The target was a hypoxanthine phosphoribosyltransferase from Bacteroidota, a purine salvage enzyme. Its site spanned a helix, a neighbouring strand and the surrounding loops, with exposed hydrophobic side chains bordered by polar and charged ones.

Target sequence: MAGNELQNVIKVIDKEFEKFISAGEIQQRIKQIATQMNTELAGKNPVFLCVLNGAFFFASDLLKEIEFPCEISFVKVSSYSGMQSTGQAKTLLGLDENLRGRNVVVLEDIVDTGFTMTKLIEMLLEVGAESVKVATLILKPTALKHKVDLHYTGFEVADDFLVGYGLDYNKQGRNYKHIYKLKSA

Starting binder, a 71-residue minibinder: SMSIEEGLRDLISRLERADVVSDEEFFELGNRAAVLHRKVQEAGANASPEDRRLLARAWDLLMEVYARSSQ

Predicted structure:
């Protein structure tokens, strides 16, 4: 058995995960995305909307590379199931600022089925956003069940279960610099 | 009034004292970082290398506070 390969394995609760996307690869891709954004979004005064849970790691590293003035806002959406009214959407988003007329860039950690992202986009447009763009660190393209217009995608991956760099298994496993995938997948 | 550097050092000091914070406290700290971030960007070439380093450190500390508080 090749023991040296096992040093890149972590245990989260009851499961073992192996290193999948290195911290270096993540940072290089983030710089590429930031370069694209610096070209395309300068002068548009966008609001970067960081969707709390897993996306803060991605957002934090990305925003350090953004060279134009922008606004940054945070939202925590605790439920992605069921339909939300406009009033409930504003409450659940936790926003104090008026997004009416603004160019919004949503920062997400992962898009798999696209259902939750579709609902968030609908809510943002309903509260009056002028435009909504989506940047996701991870896309699972074979898991998509809803059309989502993704403007910036970090990595397209197979339908593996992932932890690290903000991604969790039962609220644990977020605080790693690499992304790891479930070994038994 | 407080300079960009003074604001960043004050935020960093607050973040270094933080352990687990509520969602409300995290939003307040995040908003402070966001305001300072915009000020550094607006200063452009006039922003010192030290301001840029302190801003990056503030974001790193905020990430650590978030990780502790989101469990």
């Amino acid at each position: 058995m090749a023991g040296n390969e096992l040093q890149n394995v972590i245990k989260v609760i009851d499961k073992e995960f192996e290193k999948f996307i290195s911290a270096g690869e993540i940072q290089q891709r983030i710089k590429q995305i930031a370069t694209q954004m610096n070209t395309e979004l300068a002068g548009k005064n966008p609001v970067f909307l960081c969707v709390l849970n897993g996306a803060f790691f991605f957002a934090s590293d990305l925003l350090k590379e953004i060279e134009f003035p922008c606004e940054i806002s945070f939202v925590k959406v605790s439920s992605y199931s069921g339909m939300q009214s406009t009033g409930q959407a504003k409450t659940l988003l936790g926003l104090d600022e008026n997004l009416r007329g603004r160019n919004v860039v949503v920062l997400e950690d992962i898009v798999d089925t696209g259902f939750t992202m579709t609902k968030l986009i609908e809510m943002l447009l309903e509260v009056g956003a002028e435009s909504v763009k989506v940047a996701t660190l991870i896309l699972k393209p074979t898991a998509l069940k809803h059309k989502v217009d993704l403007h910036y995608t970090g990595f397209e991956v197979a339908d593996d279960f992932l932890v690290g760099y903000g991604l969790d298994y039962n609220k644990q496993g977020r605080n790693y610099k690499h992304i790891y995938k479930l070994k038994s997948a | 009034s407080m300079s960009i550097e003074e604001g960043l050092r004050d935020l960093i000091s607050r973040l270094e004292r933080a352990d687990v914070v509520s969602d409300e406290e995290f939003f307040e700290l995040g908003n402070r970082a966001a305001v300072l971030h915009r000020k550094v960007q607006e200063a452009g070439a006039n922003a010192s290398p030290e301001d840029r380093r302190l801003l990056a450190r503030a974001w790193d500390l905020l990430m650590e506070v978030y990780a502790r508080s989101s469990q």

The binder's second and third helices lay across the target's Leu52, Phe56, Phe57, Ile72 and Phe74, with salt bridges to its Lys64 and Lys76. All structures and outcomes here were computed, and no affinity was measured. Each candidate carried substitutions in the binder and was compared with the reference, meaning the best design up to that point.

The first candidate had leucine in place of Gly30, which only grazed the target's Phe74. Basically, this pushed predicted binding downward. No reliable pose emerged, so there were no contacts to explain why.

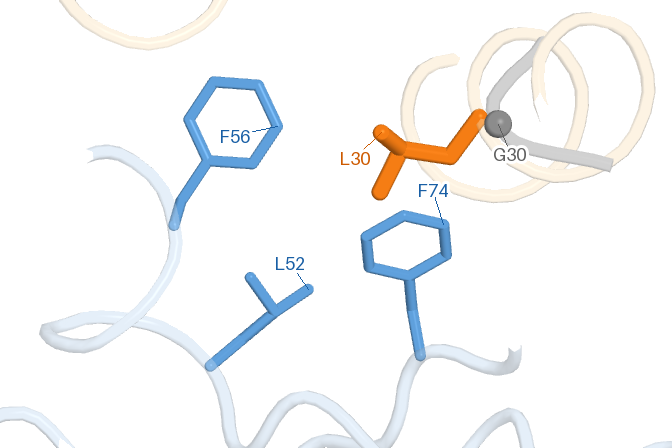
Leucine in place of Gly30 is shown near the target's Leu52, Phe56 and Phe74, with the old residue gray, the new one orange and target residues blue. Here and below, any dashes link polar atoms that lie close in one sampled model; the text follows the consensus of the predictions, so the two can differ.

Next came serine in place of Asp23, isoleucine in place of Asn31, phenylalanine in place of Ala56 and isoleucine in place of Leu62. Asp23 had a salt bridge to the target's Lys76, Asn31 and Ala56 skimmed its Phe74 and Lys64, and Leu62 rested on its Phe56. The binder bearing these was predicted to stick far worse than the reference, and could not be placed with confidence. Serine cannot form that salt bridge, but any of the four could have been responsible.

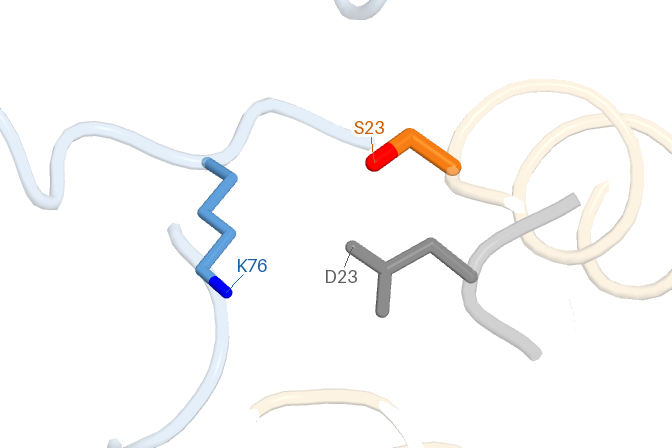
Serine in place of Asp23 is shown with the target's Lys76.

Let's talk about leucine in place of His37, with tryptophan in place of both Tyr66 and Ser70. His37 lay against the target's Leu63 and Ile72, Tyr66 covered its Leu52, Asn53 and Phe56, and Ser70 brushed its Arg174. The set hurt predicted binding and left the pose uncertain. His37 and Tyr66 had both hydrogen-bonded to the target's backbone, so lost bonds or added bulk may have mattered.

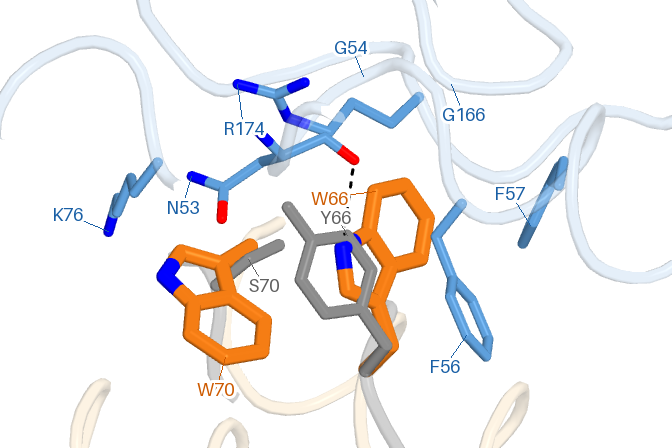
Tryptophans in place of Tyr66 and Ser70 are shown near the target's Asn53, Phe56, Phe57 and Arg174.

Another candidate had serine in place of Met63, which sat on the target's Phe56 and Phe57. Basically, this pushed predicted binding sharply upward. Ser63 still touched both rings and added a hydrogen bond to the target's Ser60, while the binder's Trp59 gained contact with the target's Leu63. A small polar side chain probably let the helix seat more snugly. This became the reference.

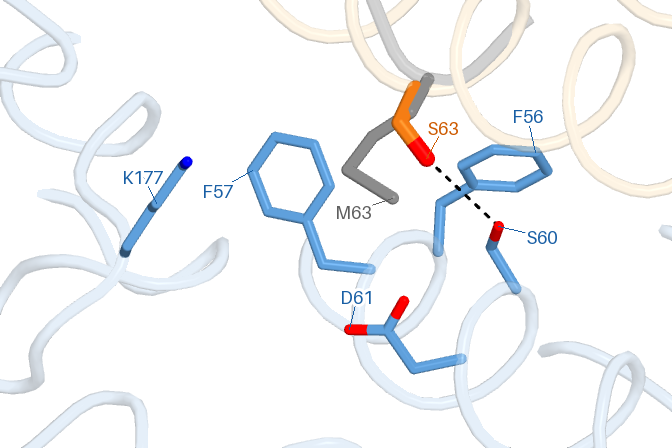
Serine in place of Met63 is shown with the target's Phe56, Phe57 and Ser60.

Then came tyrosine in place of Ala34, arginine in place of Gln41 and valine in place of Tyr66. Ala34 touched the target's Ile72, Gln41 lay along its Ile66 to Pro69, and Tyr66 covered its Leu52, Asn53 and Phe56. This binder was expected to stick worse than the reference. The pose shifted, Tyr34 reached the target's Leu63 and Cys70, and Arg41 bonded to its backbone, but Val66 lacked tyrosine's bond to Asn53 and the binder's Arg38 lost its hydrogen bonds. The new contacts apparently did not make up for the rearrangement.

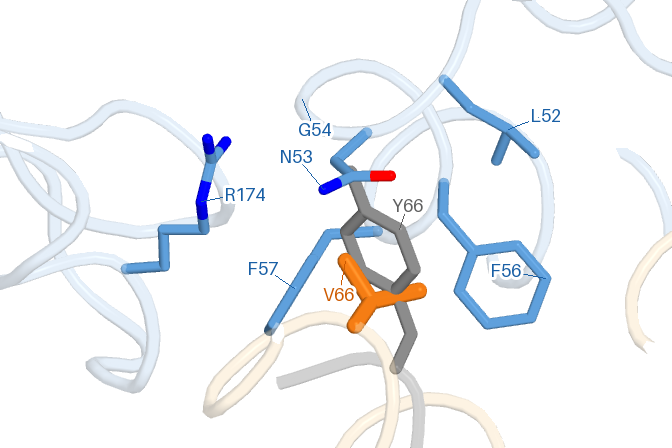
Valine in place of Tyr66 is shown near the target's Leu52, Asn53, Phe56 and Phe57.

Let's talk about leucine in place of Gly30 again, now alongside Ser63. The glycine still made only glancing contact with the target's Phe74. The substitution hurt modelled binding. Leu30 reached the target's Phe56 and Phe74, but the binder's Asp23, Phe26 and Trp59 lost packing against Lys76, Leu52 and Phe74, respectively. In this setting, filling the gap seemed to cost the neighbours more than it gained.

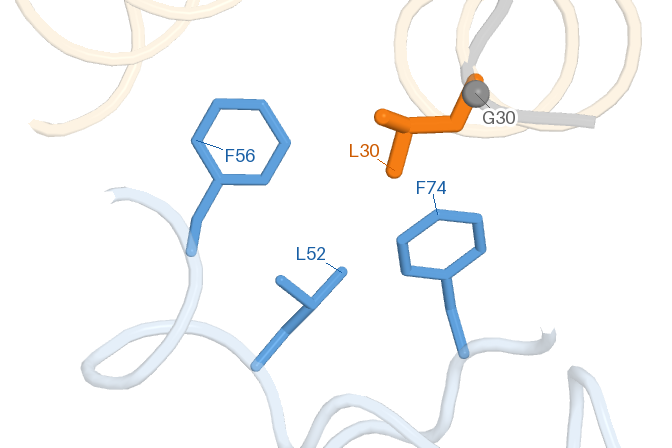
Leucine in place of Gly30 is shown with the target's Leu52, Phe56 and Phe74.

The next candidate had tryptophan in place of Phe27 and glutamate in place of each of Asp23, Gln41 and Asp60. Phe27 sat on the target's Leu52 and Phe74, Gln41 bonded to the backbone of its Ile66, and the aspartates paired with its Lys76 and Lys64. Basically, these pushed predicted binding steeply downward. In a shifted pose, Trp27 spread onto the target's Val75 and Lys76, but neither Glu23 nor Glu60 kept its salt bridge, and Glu41 hardly made contact. Keeping a charge evidently did not guarantee keeping its partner.

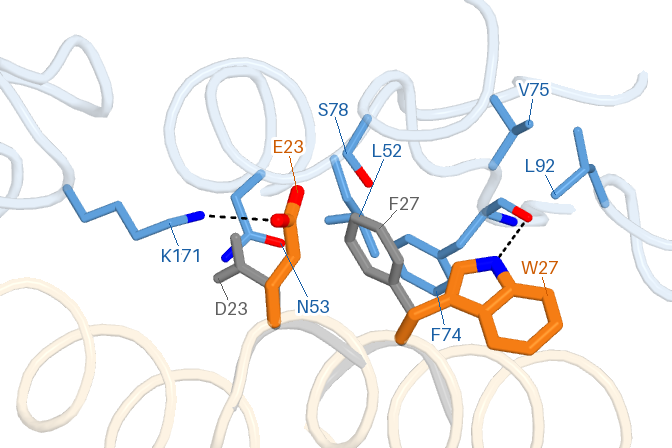
Tryptophan in place of Phe27 and glutamate in place of Asp23 are shown near the target's Leu52, Asn53, Phe74 and Val75, with the old binder laid onto the new pose.

Threonine in place of Asp23, tyrosine in place of Phe27 and glutamine in place of Arg38 came together. The old residues respectively paired with the target's Lys76, covered its Leu52 and Phe74, and hydrogen-bonded to its Asn45 and Cys70. The resulting binder was computed to stick far worse than the reference. Tyr27 bonded to the target's Lys76 backbone, but Thr23 scarcely reached that lysine and Gln38 merely leaned on the target's Glu71. Removing two charged side chains and their bonds was a plausible cause.

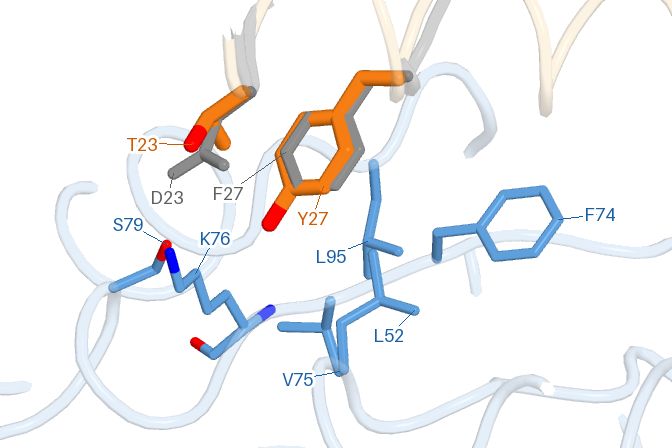
Tyrosine in place of Phe27 and threonine in place of Asp23 are shown near the target's Leu52, Phe74 and Lys76.

Let's talk about leucine in place of Gly30, phenylalanine in place of Tyr66 and methionine in place of Gln71. Gly30 grazed the target's Phe74, Tyr66 covered its Leu52, Asn53 and Phe56, and Gln71 skimmed its loop from Lys171 to Asn175. Together they helped predicted binding. Leu30 met the target's Phe56 and Phe74, Phe66 gave up the hydrogen bond to Asn53 but reached Phe57, and Met71 stayed peripheral. The binder's Ala67 also gained a backbone bond to the target's Asn175. Since leucine alone had been unfavorable, the gain presumably depended on one or both of its companions. All three entered the reference.

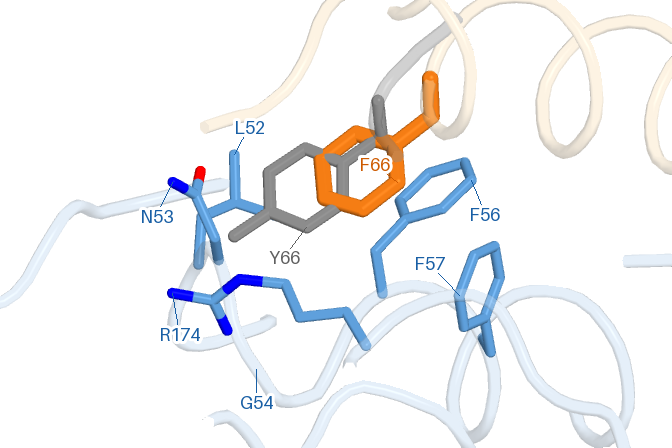
Phenylalanine in place of Tyr66 is shown near the target's Asn53, Phe56 and Phe57.

The following candidate had tyrosine in place of Phe27, phenylalanine in place of Ala33, lysine in place of Ala34 and isoleucine in place of Val40. Phe27 touched the target's Leu52, Phe74 and Lys76, Ala34 touched its Ile72, and the others had no lasting contact. Basically, these pushed predicted binding upward. Tyr27 reached the target's Leu93 and hydrogen-bonded to its Asn53, Phe33 and Lys34 both lay on its Ile72, and Ile40 stayed clear. Broader coverage may have outweighed the loss of the binder's Asp23 salt bridge, though no substitution was isolated. This became the reference.

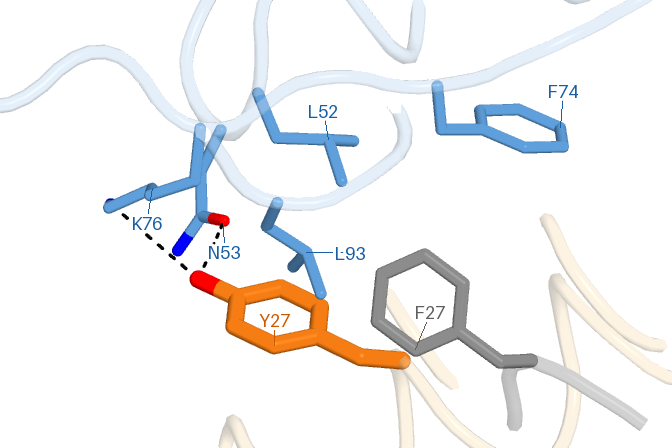
Tyrosine in place of Phe27 is shown near the target's Leu52, Asn53, Lys76 and Leu93.

Next was valine in place of Ala67, which touched the target's Phe57 and made a backbone hydrogen bond to its Asn175. The binder bearing valine was predicted to stick far worse than the reference. Val67 touched both residues but lost the bond, and the binder's Ser70 came off the target's Arg174. A branched side chain, also less suited to helices, probably prevented a close approach.

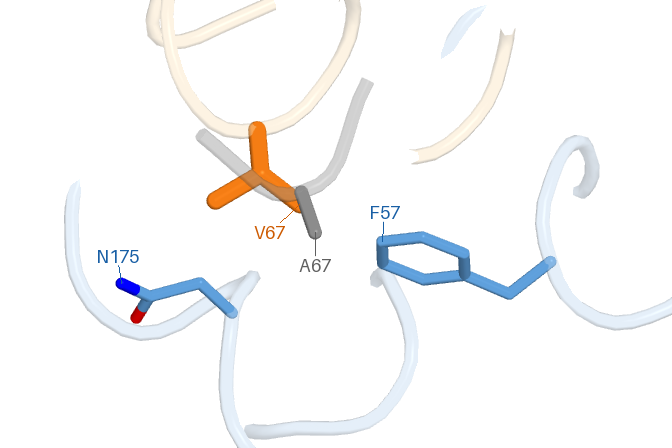
Valine in place of Ala67 is shown with the target's Phe57 and Asn175.

Let's talk about tyrosine in place of His37, which lay against the target's Glu71 and Ile72. It hurt predicted binding badly. Tyr37 kept the same partners, but the binder's Arg38, Trp59 and Ala67 lost interactions with the target's Glu71, Leu63 and Asn175, respectively. The larger ring may have nudged both helices, although its own contacts did not explain the drop.

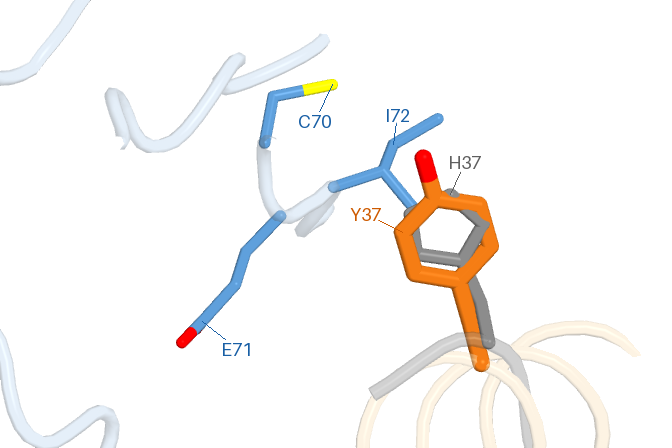
Tyrosine in place of His37 is shown with the target's Cys70, Glu71 and Ile72.

Then came proline in place of Tyr27, which touched the target's Leu52, Lys76 and Leu93 and bonded to its Asn53. Basically, this pushed expected binding a long way downward. Pro27 only brushed Leu93, and the binder's Phe26 left the target's Phe56. Proline removed the ring and hydroxyl and, lacking a backbone NH, probably disturbed the helix too.

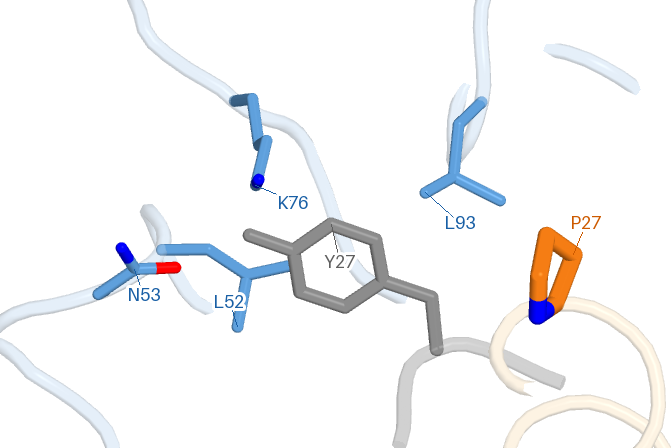
Proline in place of Tyr27 is shown with the target's Leu52, Asn53, Lys76 and Leu93.

Another candidate had leucine in place of Phe33, glutamine in place of Arg38, asparagine in place of Trp59 and isoleucine in place of Leu62. Phe33 covered the target's Ile72, Arg38 paired with its Glu71, Trp59 spanned its Phe56, Ser60, Leu63, Lys64 and Phe74, and Leu62 grazed its Phe56. This binder was predicted to stick far worse than the reference, and no dependable pose was found. Losing the broad tryptophan ring was the obvious suspect, but it was not tested alone.

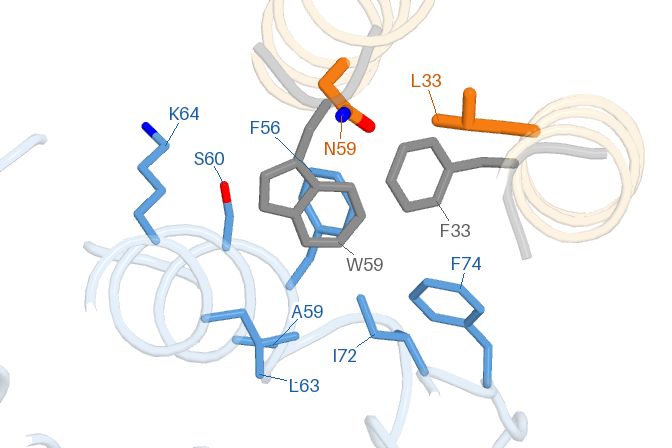
Asparagine in place of Trp59 and leucine in place of Phe33 are shown near the target's Phe56, Leu63, Ile72 and Phe74.

Let's talk about isoleucine in place of Phe33, tyrosine in place of His37 and glutamate in place of Gln41. Phe33 touched the target's Ile72, His37 its Glu71 and Ile72, and Gln41 skimmed its Pro69 and Cys70. The combination hurt modelled binding. Ile33 lost steady contact, Glu41 remained marginal, and Tyr37 lay on the target's Leu63, Cys70 and Ile72, while the binder's Trp59 lost several interactions. As before, tyrosine here may have unsettled the surrounding packing.

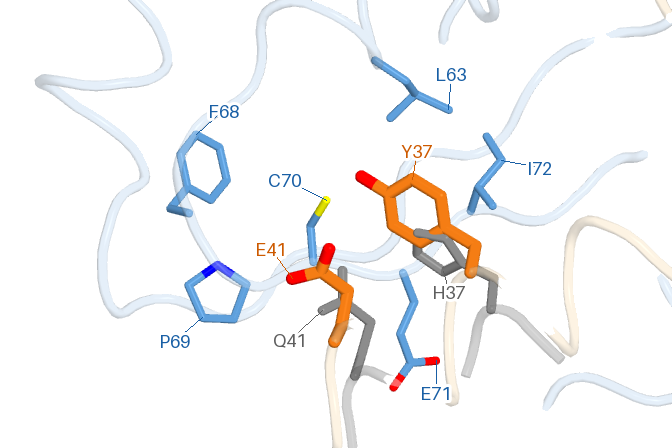
Tyrosine in place of His37 and glutamate in place of Gln41 are shown near the target's Leu63, Pro69, Cys70 and Ile72.

Next came methionine in place of Phe26, histidine in place of Phe33, glutamine in place of Ser63 and proline in place of Ala67. The phenylalanines rested on the target's Phe56 and Ile72, while Ser63 and Ala67 bonded to its Ser60 and Asn175. Basically, these pushed predicted binding far downward. The model could not settle on a pose, leaving the cause open, though renewed bulk at 63 and a proline within the helix were both plausible.

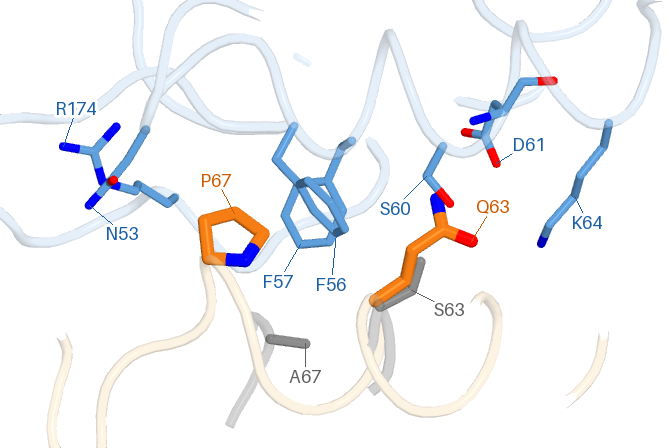
Proline in place of Ala67 and glutamine in place of Ser63 are shown near the target's Phe56, Phe57 and Ser60, with the variant laid onto the earlier design's pose.

A further candidate had glutamine in place of Phe26, tryptophan in place of Phe33, lysine in place of Arg38 and leucine in place of Trp59. The first three had engaged the target's Phe56, Ile72 and Glu71, and Trp59 had stretched from its helix to its Phe74. The binder bearing these was expected to stick far worse than the reference. Gln26 bonded to the target's Lys76 and Trp33 stayed on Ile72, but Lys38 lost the salt bridge and Leu59 retained only Phe56 and Ser60. Thinner hydrophobic coverage probably contributed.

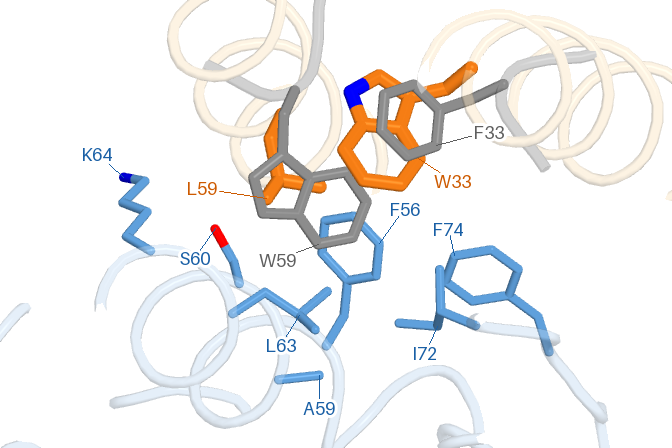
Leucine in place of Trp59 and tryptophan in place of Phe33 are shown near the target's Phe56, Ser60, Leu63 and Ile72.

The best design overall came from the tenth candidate and carried Tyr27, Leu30, Phe33, Lys34, Ile40, Ser63, Phe66 and Met71. It was predicted to bind far better than the start, with a confidently modelled interface.

Its sequence: SMSIEEGLRDLISRLERADVVSDEEFYELLNRFKVLHRKIQEAGANASPEDRRLLARAWDLLSEVFARSSM

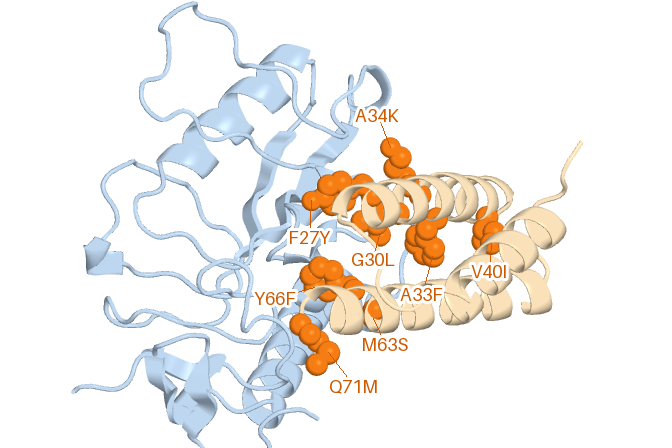
The whole final complex is shown with the target pale blue, the binder pale orange and the side chains that differ from the start as orange spheres.

For this target, the predictions favored broad hydrophobic coverage of its Leu52, Phe56, Phe57, Ile72 and Phe74, supplied by the binder's Phe26, Tyr27, Leu30, Phe33, Trp59 and Phe66. Much of that evidence came from combinations, and Leu30 was favored only in company. Around this patch, the best model had the binder's Arg38 and Asp60 paired with the target's Glu71 and Lys64, and Tyr27 bonded to its Asn53.

The clearest preferences were for small side chains on the binder's third helix: serine at 63, within bonding reach of the target's Ser60, and alanine at 67, against its Phe57 and Asn175. The predictions also favored histidine over tyrosine at 37. They argued against methionine at 63, valine at 67, proline at 27 and, less directly, against shrinking Trp59 or replacing Arg38.